Client: The target is the large ribosomal subunit protein bL12 C-terminal domain-containing protein from Salmonidae: MENAVEEEMAPVKKEKTHFTVKLTELKAAEKVKLIKEVKNCIQGLNLVQAKKLVESLPQEIRANVSKEEAEKLKAALETAGGTVVLE

The starting minibinder is: SEEEERERIIEEILERLLELFAEAEKKGMLGYMEAKLYKIIKKWYKKRGKEPPEEFDEDQIIQLLEIILKEDPELREEIRKVLEEIEEKLKQ

Predicted structure:
Amino acid sequence: MENAVEEEMAPVKKEKTHFTVKLTELKAAEKVKLIKEVKNCIQGLNLVQAKKLVESLPQEIRANVSKEEAEKLKAALETAGGTVVLE
Amino acid sequence: SEEEERERIIEEILERLLELFAEAEKKGMLGYMEAKLYKIIKKWYKKRGKEPPEEFDEDQIIQLLEIILKEDPELREEIRKVLEEIEEKLKQ
């Protein structure tokens, strides 16, 4: 006996396909870890630039990335002590 | 390559520098750390026939040390030794 209603194959509503990854807060005790991770997340960023970015939150880390990439960046930044918002 | 190895070494020193700045700030010892590092920056300016700025903030020190680490192998080693001294002091 199945309540088989799943076929809600309703049309997939338009989902956002690209995201901006914003870093909004940091854990002070993990600041250096977060600086390292931010440097890894932005191509061409040097260490002082990453430090200044982390010290002036909130900041955009990457824009217009795929959902998969945004989730990876979010996870890495959160593991490094950041609070991340995907927009 | 030898350049990739050097860059990795310099990056490791810079990361250590950041860690020590954070620890020194927590312990109220930024002035001690800055004074130790200022001696190296003065040597670098003297080698170039220039006067160092009178005051440095933390970011200026990091920027100058990054340049020094890339340009001067002798001072690179001195920076490494000074960071070890700072680390030992902060453990007290």

Consultant: However plausible they seem, all the structures and binding effects here are predicted rather than measured.

Client: What happens with E11D, E19F and E58G together?

Consultant: On the binder's first helix, Glu11 has no steady partner and Glu19 rests on the target's Val32. Glu58, on the third helix, forms a salt bridge with target Lys51 but lies near the like-charged Glu55. Predicted affinity falls, and the variant has no reliable placement. Glycine removes a charge pair and may loosen the helix, though no single edit can be blamed.

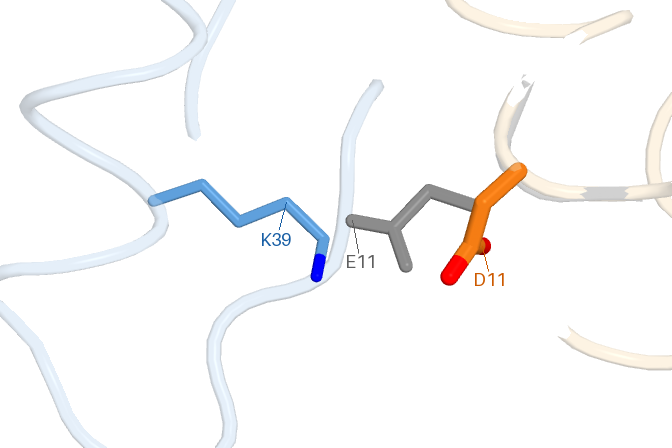
E11D near target Lys39, overlaid on the earlier design's pose, with the old side chain gray, the new one orange and target residues blue. In every panel, a dashed line is a polar contact in that particular model; the description keeps to bonds found in a majority of the models.

Client: How about L14D, E15I and E66K?

Consultant: Binder Leu14 lies against the target's Leu47, Glu15 pairs with its Lys36, and Glu66, on the third helix, grazes its Asn46. The set is predicted to be very damaging, leaving the binding geometry uncertain. Removing two acids and adding a lysine may suit this lysine-rich surface poorly.

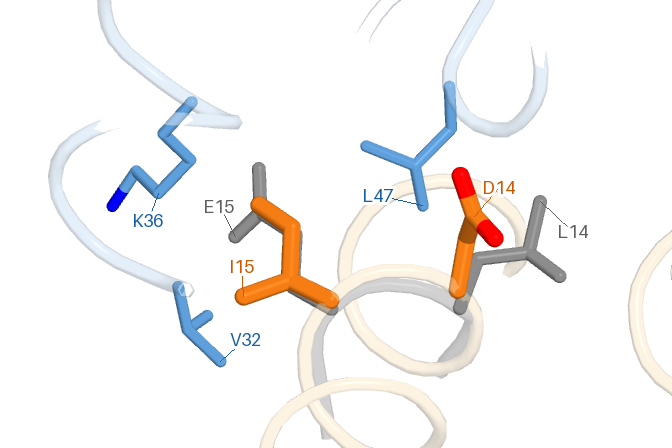
E15I and L14D overlaid on the earlier design's pose, with target Val32, Lys36 and Leu47.

Client: And L14E, E15T and E19K?

Consultant: The original residues touch the target's Leu47, Lys36 and Val32, respectively. Predicted affinity rises, making this variant the incumbent, the design to beat. Glu14 keeps the Leu47 contact and takes up a salt bridge with Lys36, Thr15 only skims the target, and Lys19 still rests on Val32. Binder Glu66 also settles against Leu47 and hydrogen-bonds to its backbone. Glutamate may suit position 14 by offering both a carbon stem and a charged tip, but the three edits share the credit.

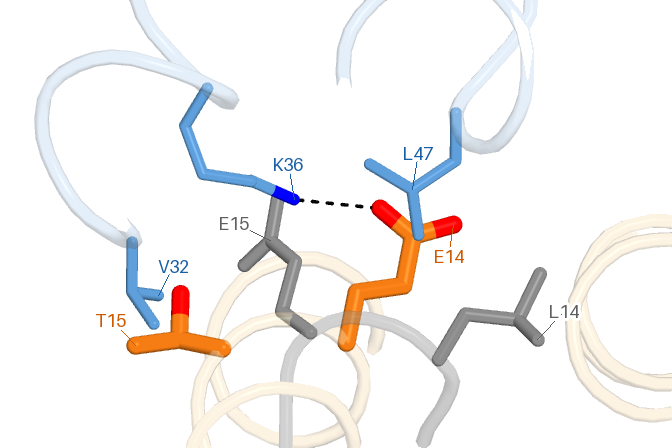
E15T and L14E with target Val32, Lys36 and Leu47.

Client: What does E14K do to that incumbent?

Consultant: It replaces the glutamate touching the target's Lys36 and Leu47. Predicted affinity falls sharply, and no dependable pose emerges. The likely cause is charge reversal, turning attraction to Lys36 into repulsion.

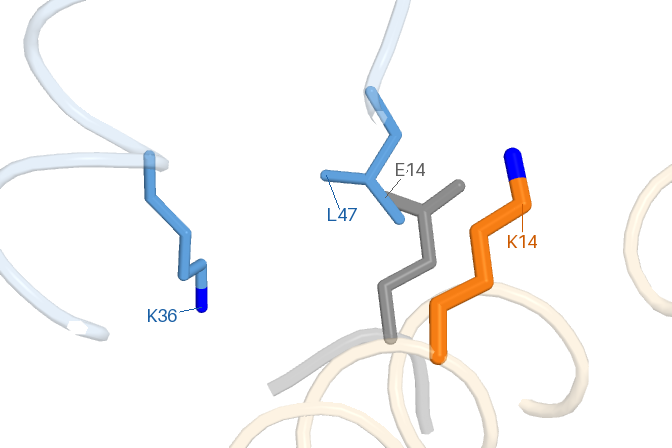
E14K with target Lys36 and Leu47.

Client: What about D59W?

Consultant: Asp59, on the binder's third helix, sits against target Val48 and forms salt bridges with Lys51 and Lys52. The edit is predicted to be highly damaging. The tryptophan's contacts are uncertain, but a bulky neutral ring cannot pair with those lysines and may crowd the site.

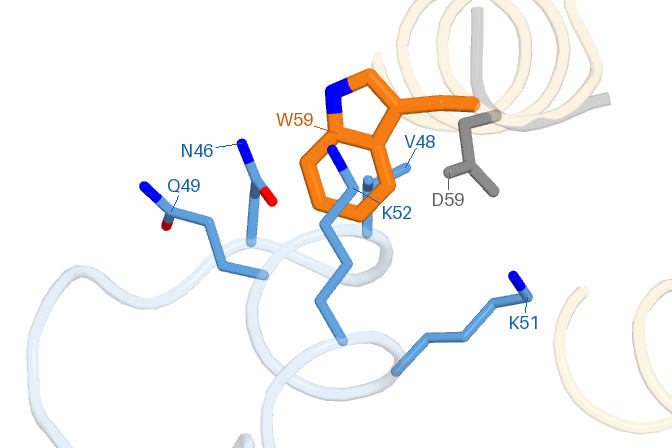
D59W overlaid on the earlier design's pose, with target Asn46, Val48, Gln49, Lys51 and Lys52.

Client: Suppose we combine E14L, L18I and E66Q.

Consultant: Binder Glu14 holds the target's Lys36 and Leu47, while Leu18 nestles among its Val32, Ile35 and Leu47. Glu66 pairs with target Lys39, touches Asn46 and Leu47, and hydrogen-bonds to the latter's backbone. Predicted affinity falls steeply, without a trustworthy pose. Neutralizing two acids could explain it, as could isoleucine's different branching in the hydrophobic patch.

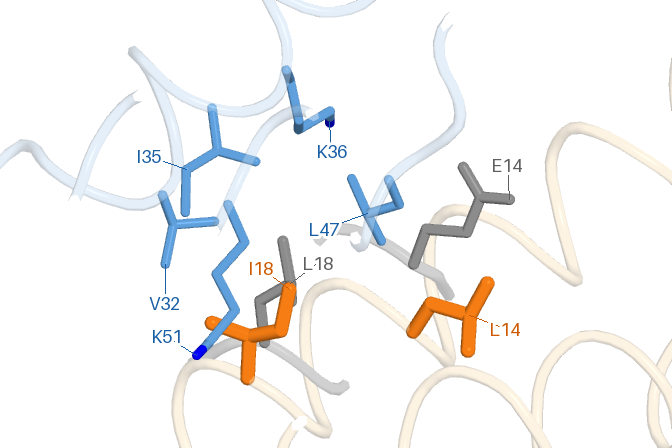
L18I and E14L with target Val32, Ile35, Lys36, Leu47 and Lys51.

Client: How do E14R, K19D and Q63E fare?

Consultant: Besides Glu14, the partner of target Lys36, they replace Lys19, on target Val32, and Gln63, which brushes target Asn46 and Val48. This variant is predicted to be severely damaging and cannot be placed with confidence. A positive charge at 14 is a reasonable suspect, given E14K, although the other edits may contribute.

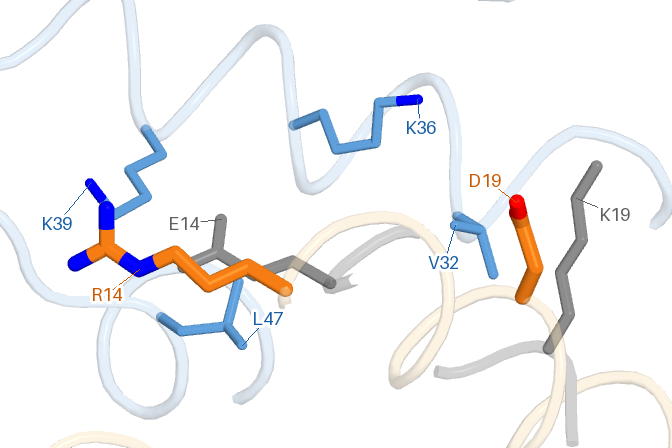
E14R and K19D with target Val32, Lys36, Lys39 and Leu47.

Client: What of E11F?

Consultant: In the incumbent, Glu11 has a salt bridge to the target's Lys36. Predicted affinity falls. Phenylalanine leans on that lysine without pairing with its charge, and a large oily ring may be ill suited to this polar spot.

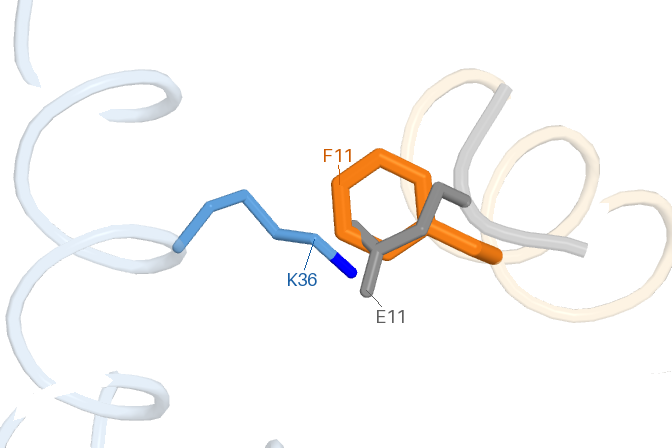
E11F with target Lys36.

Client: And A22F?

Consultant: Ala22, on the binder's first helix, makes no lasting contact with the target. Here predicted affinity rises substantially, and the variant becomes the incumbent. Phe22 reaches the target's Lys31, Val32, Ile35 and Lys51, and binder Glu11 gains a backbone hydrogen bond with Lys36. The ring probably fills space that alanine leaves empty, covering hydrophobic side chains and the carbon stems of the lysines.

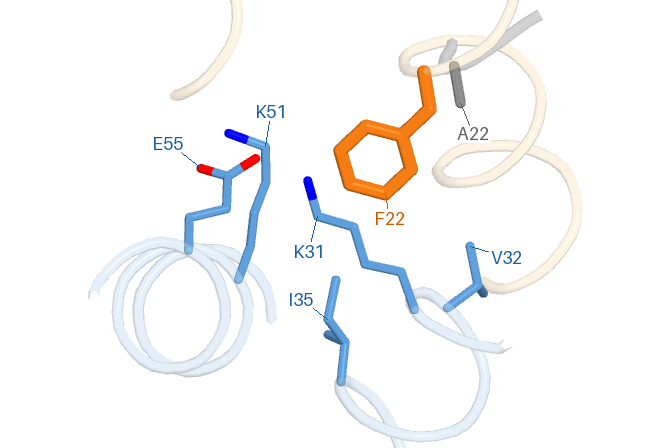
A22F with target Lys31, Val32, Ile35, Lys51 and Glu55.

Client: What does E11R do?

Consultant: Glu11 now meets target Lys36 through both the salt bridge and the backbone hydrogen bond. The edit is predicted to be damaging. Arginine keeps only the hydrogen bond, and its positive charge presumably sits uneasily beside the lysine.

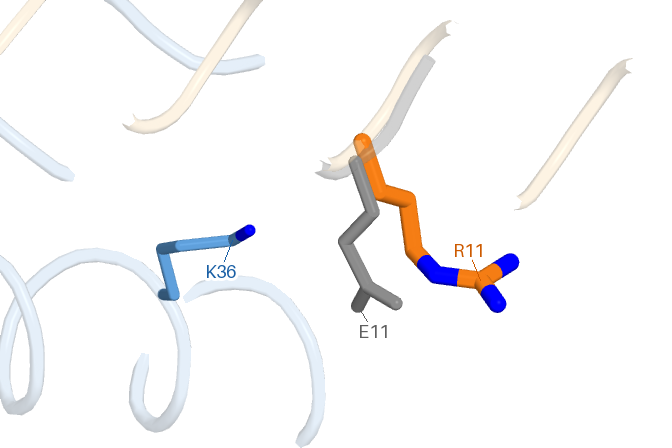
E11R with target Lys36.

Client: How about E14I, K19Y and F22Q?

Consultant: In this incumbent, Glu14 rests on target Leu47, Lys19 on Val32, and Phe22 among Lys31, Val32, Ile35 and Lys51. Predicted affinity falls a long way. Ile14 and Tyr19 keep those contacts, but Gln22 only skims the target's Ala28, Lys31 and Val32. Binder Glu11 also loses its backbone hydrogen bond, and Glu66 its hold on target Lys39 and Asn46. Losing the ring's packing is a plausible cause, though it is not isolated here.

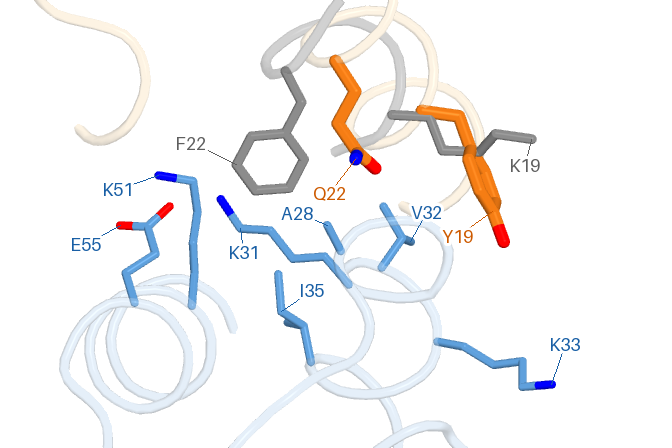
F22Q and K19Y with target Ala28, Lys31, Val32, Lys33, Ile35, Lys51 and Glu55.

Client: What about E58Y?

Consultant: Binder Glu58 by now only grazes the target's Lys51. The change is predicted to be damaging. Tyrosine grazes the same residue, so the contacts do not explain it, though a loss of longer-range attraction to the target's lysines might.

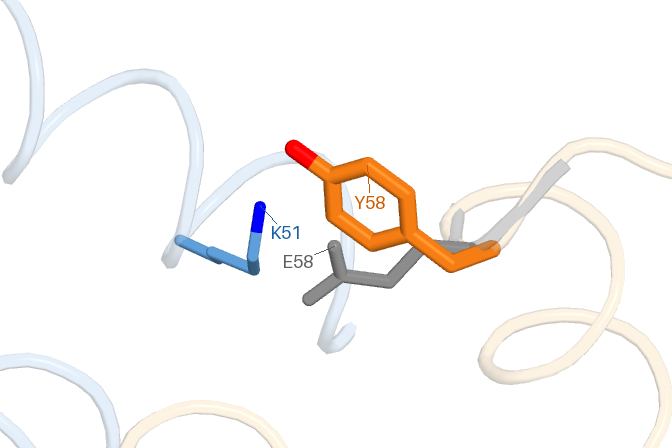
E58Y with target Lys51.

Client: And E66M?

Consultant: Glu66 pairs with target Lys39, lies against the loop residue Asn46 and neighboring Leu47, and hydrogen-bonds to the Leu47 backbone. Predicted affinity falls heavily. Methionine retains only the packing against Leu47, and binder Ile62 loses touch with that leucine. The carboxylate's polar interactions appear to anchor this part of the third helix.

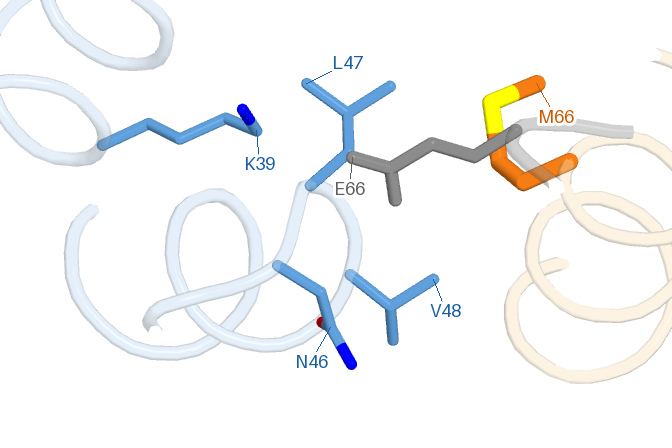
E66M with target Lys39, Asn46, Leu47 and Val48.

Client: What happens with E11D, Q63M and E66L?

Consultant: Binder Glu11 engages target Lys36, Gln63 lightly touches Asn46 and Val48, and Glu66 spans Lys39, Asn46 and Leu47. Together the edits are predicted to be strongly damaging. Asp11 preserves its links to Lys36, Met63 packs more fully, and binder Asp59 gains packing on target Lys52. But Leu66 keeps only Leu47, which binder Ile62 again leaves. The resemblance to E66M suggests that the new packing cannot replace the glutamate.

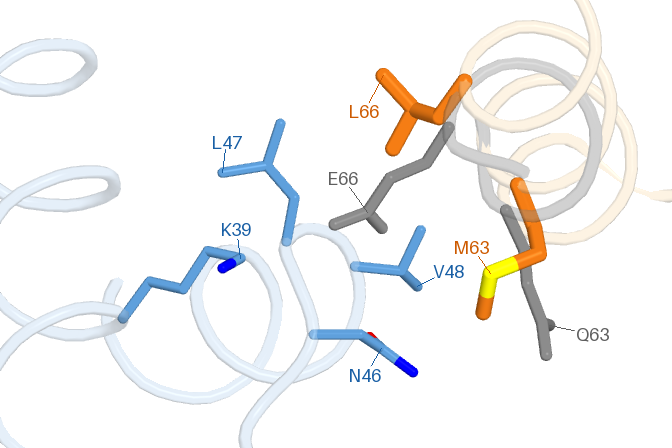
E66L and Q63M with target Lys39, Asn46, Leu47 and Val48.

Client: How does F22W fare?

Consultant: Phe22 sits among the target's Lys31, Val32, Ile35 and Lys51. With tryptophan, predicted affinity falls markedly. The new ring gives up those contacts and rests on target Ala28 instead, probably because it is too large for the space phenylalanine occupies.

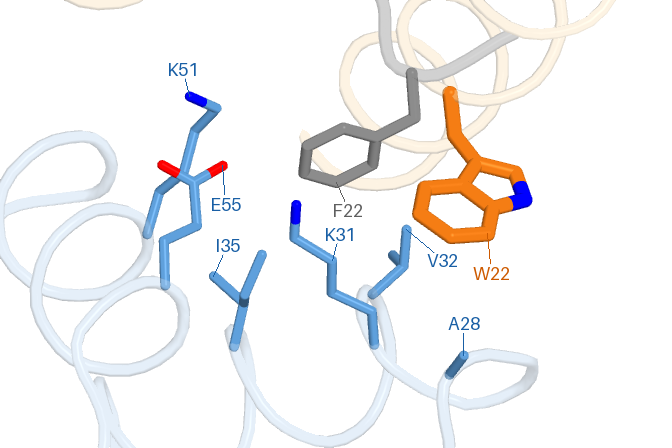
F22W with target Ala28, Lys31, Val32, Ile35, Lys51 and Glu55.

Client: And F21H?

Consultant: Phe21, on the binder's first helix, has no consistent contact with the target. The edit is predicted to be advantageous and joins the incumbent. His21 lies against target Lys51, while binder Leu18 gains contact with Lys36. A smaller, more polar ring may fit more comfortably beside a lysine.

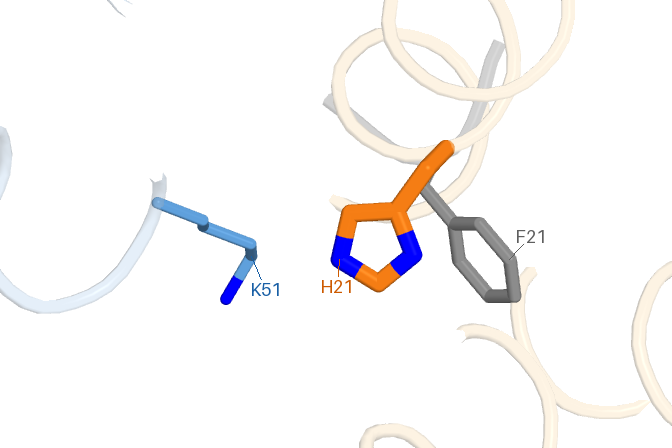
F21H with target Lys51.

Client: What about E11P?

Consultant: Glu11 still has its salt bridge and backbone hydrogen bond with target Lys36. Proline is predicted to be tolerated, with essentially no change, so the incumbent stays. The hydrogen bond survives, while both position 11 and binder Glu14 lose their salt bridges to Lys36. The charge pair at 11 thus seems dispensable, and phenylalanine and arginine may suffer more from their bulk or, for arginine, positive charge.

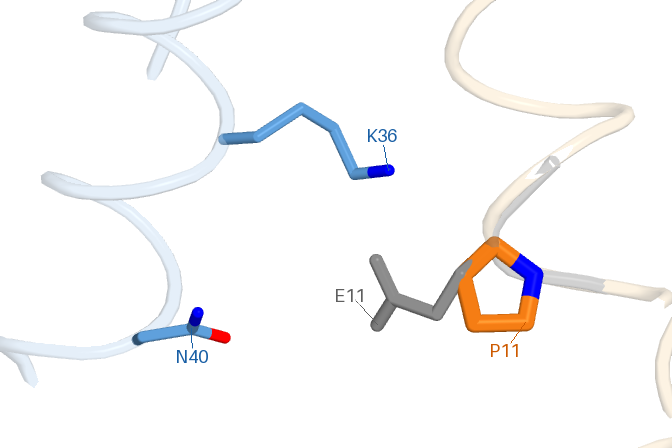
E11P with target Lys36 and Asn40.

Client: And K19Y, E66D and K70E?

Consultant: Binder Lys19 rests on target Val32, Glu66 spans Lys39, Asn46 and Leu47, and Lys70 sits near the like-charged Lys39. Predicted affinity falls. Tyr19 only brushes Val32, Glu70 finds no steady partner, and Asp66 keeps just the packing on Leu47. That leucine gains contact with binder Leu18 but loses Ile62. Aspartate may be too short for glutamate's polar contacts, though the edits cannot be separated.

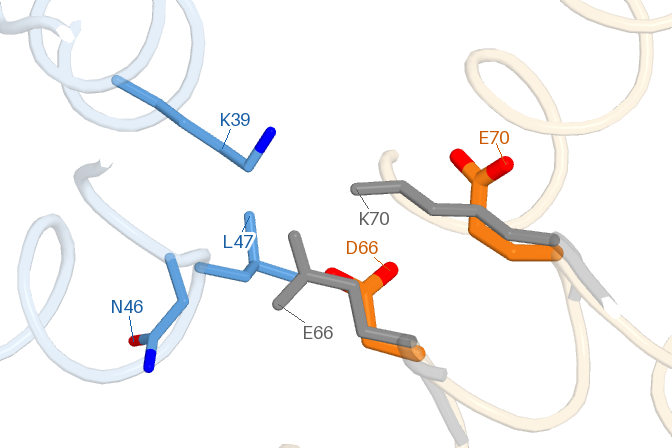
E66D and K70E with target Lys39, Asn46 and Leu47.

Client: Which design comes out best overall?

Consultant: The one carrying L14E, E15T, E19K, F21H and A22F. Its predicted affinity is far above that of the start, and its interface is modelled with confidence. Its sequence is: SEEEERERIIEEIETRLLKLHFEAEKKGMLGYMEAKLYKIIKKWYKKRGKEPPEEFDEDQIIQLLEIILKEDPELREEIRKVLEEIEEKLKQ

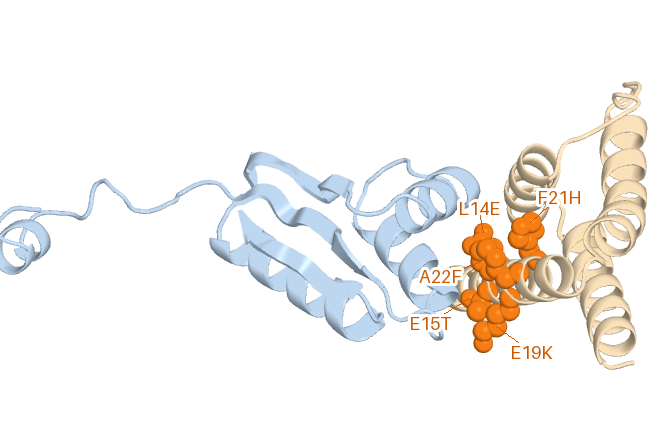
The final complex, with the target pale blue, the binder pale orange and the side chains that differ from the start as orange spheres.

Client: So what does this target want from a binder?

Consultant: The predictions favor hydrophobic packing bordered by acids that meet the target's lysines. On the binder's first helix, Leu18 and Phe22 cover the target's Val32 and Ile35, with Lys19 also resting on Val32 and His21 against Lys51. Size appears to matter at 22, where phenylalanine far outdoes both alanine and tryptophan. Binder Glu11, Glu14 and Thr15 gather around target Lys36, though position 11 also accepts proline.

On the third helix, the predictions favor Asp59 beside target Val48 and Lys52, and an acid at 58 over tyrosine. Ile62 covers target Leu47 and Val48, and a glutamate at 66 reaches both Lys39 and the Leu47 backbone. The changes predicted to weaken binding, and so to avoid, are positive charge at 11 or 14, large aromatic rings at 11, 58 or 59, tryptophan at 22, and hydrophobic replacements for Glu66.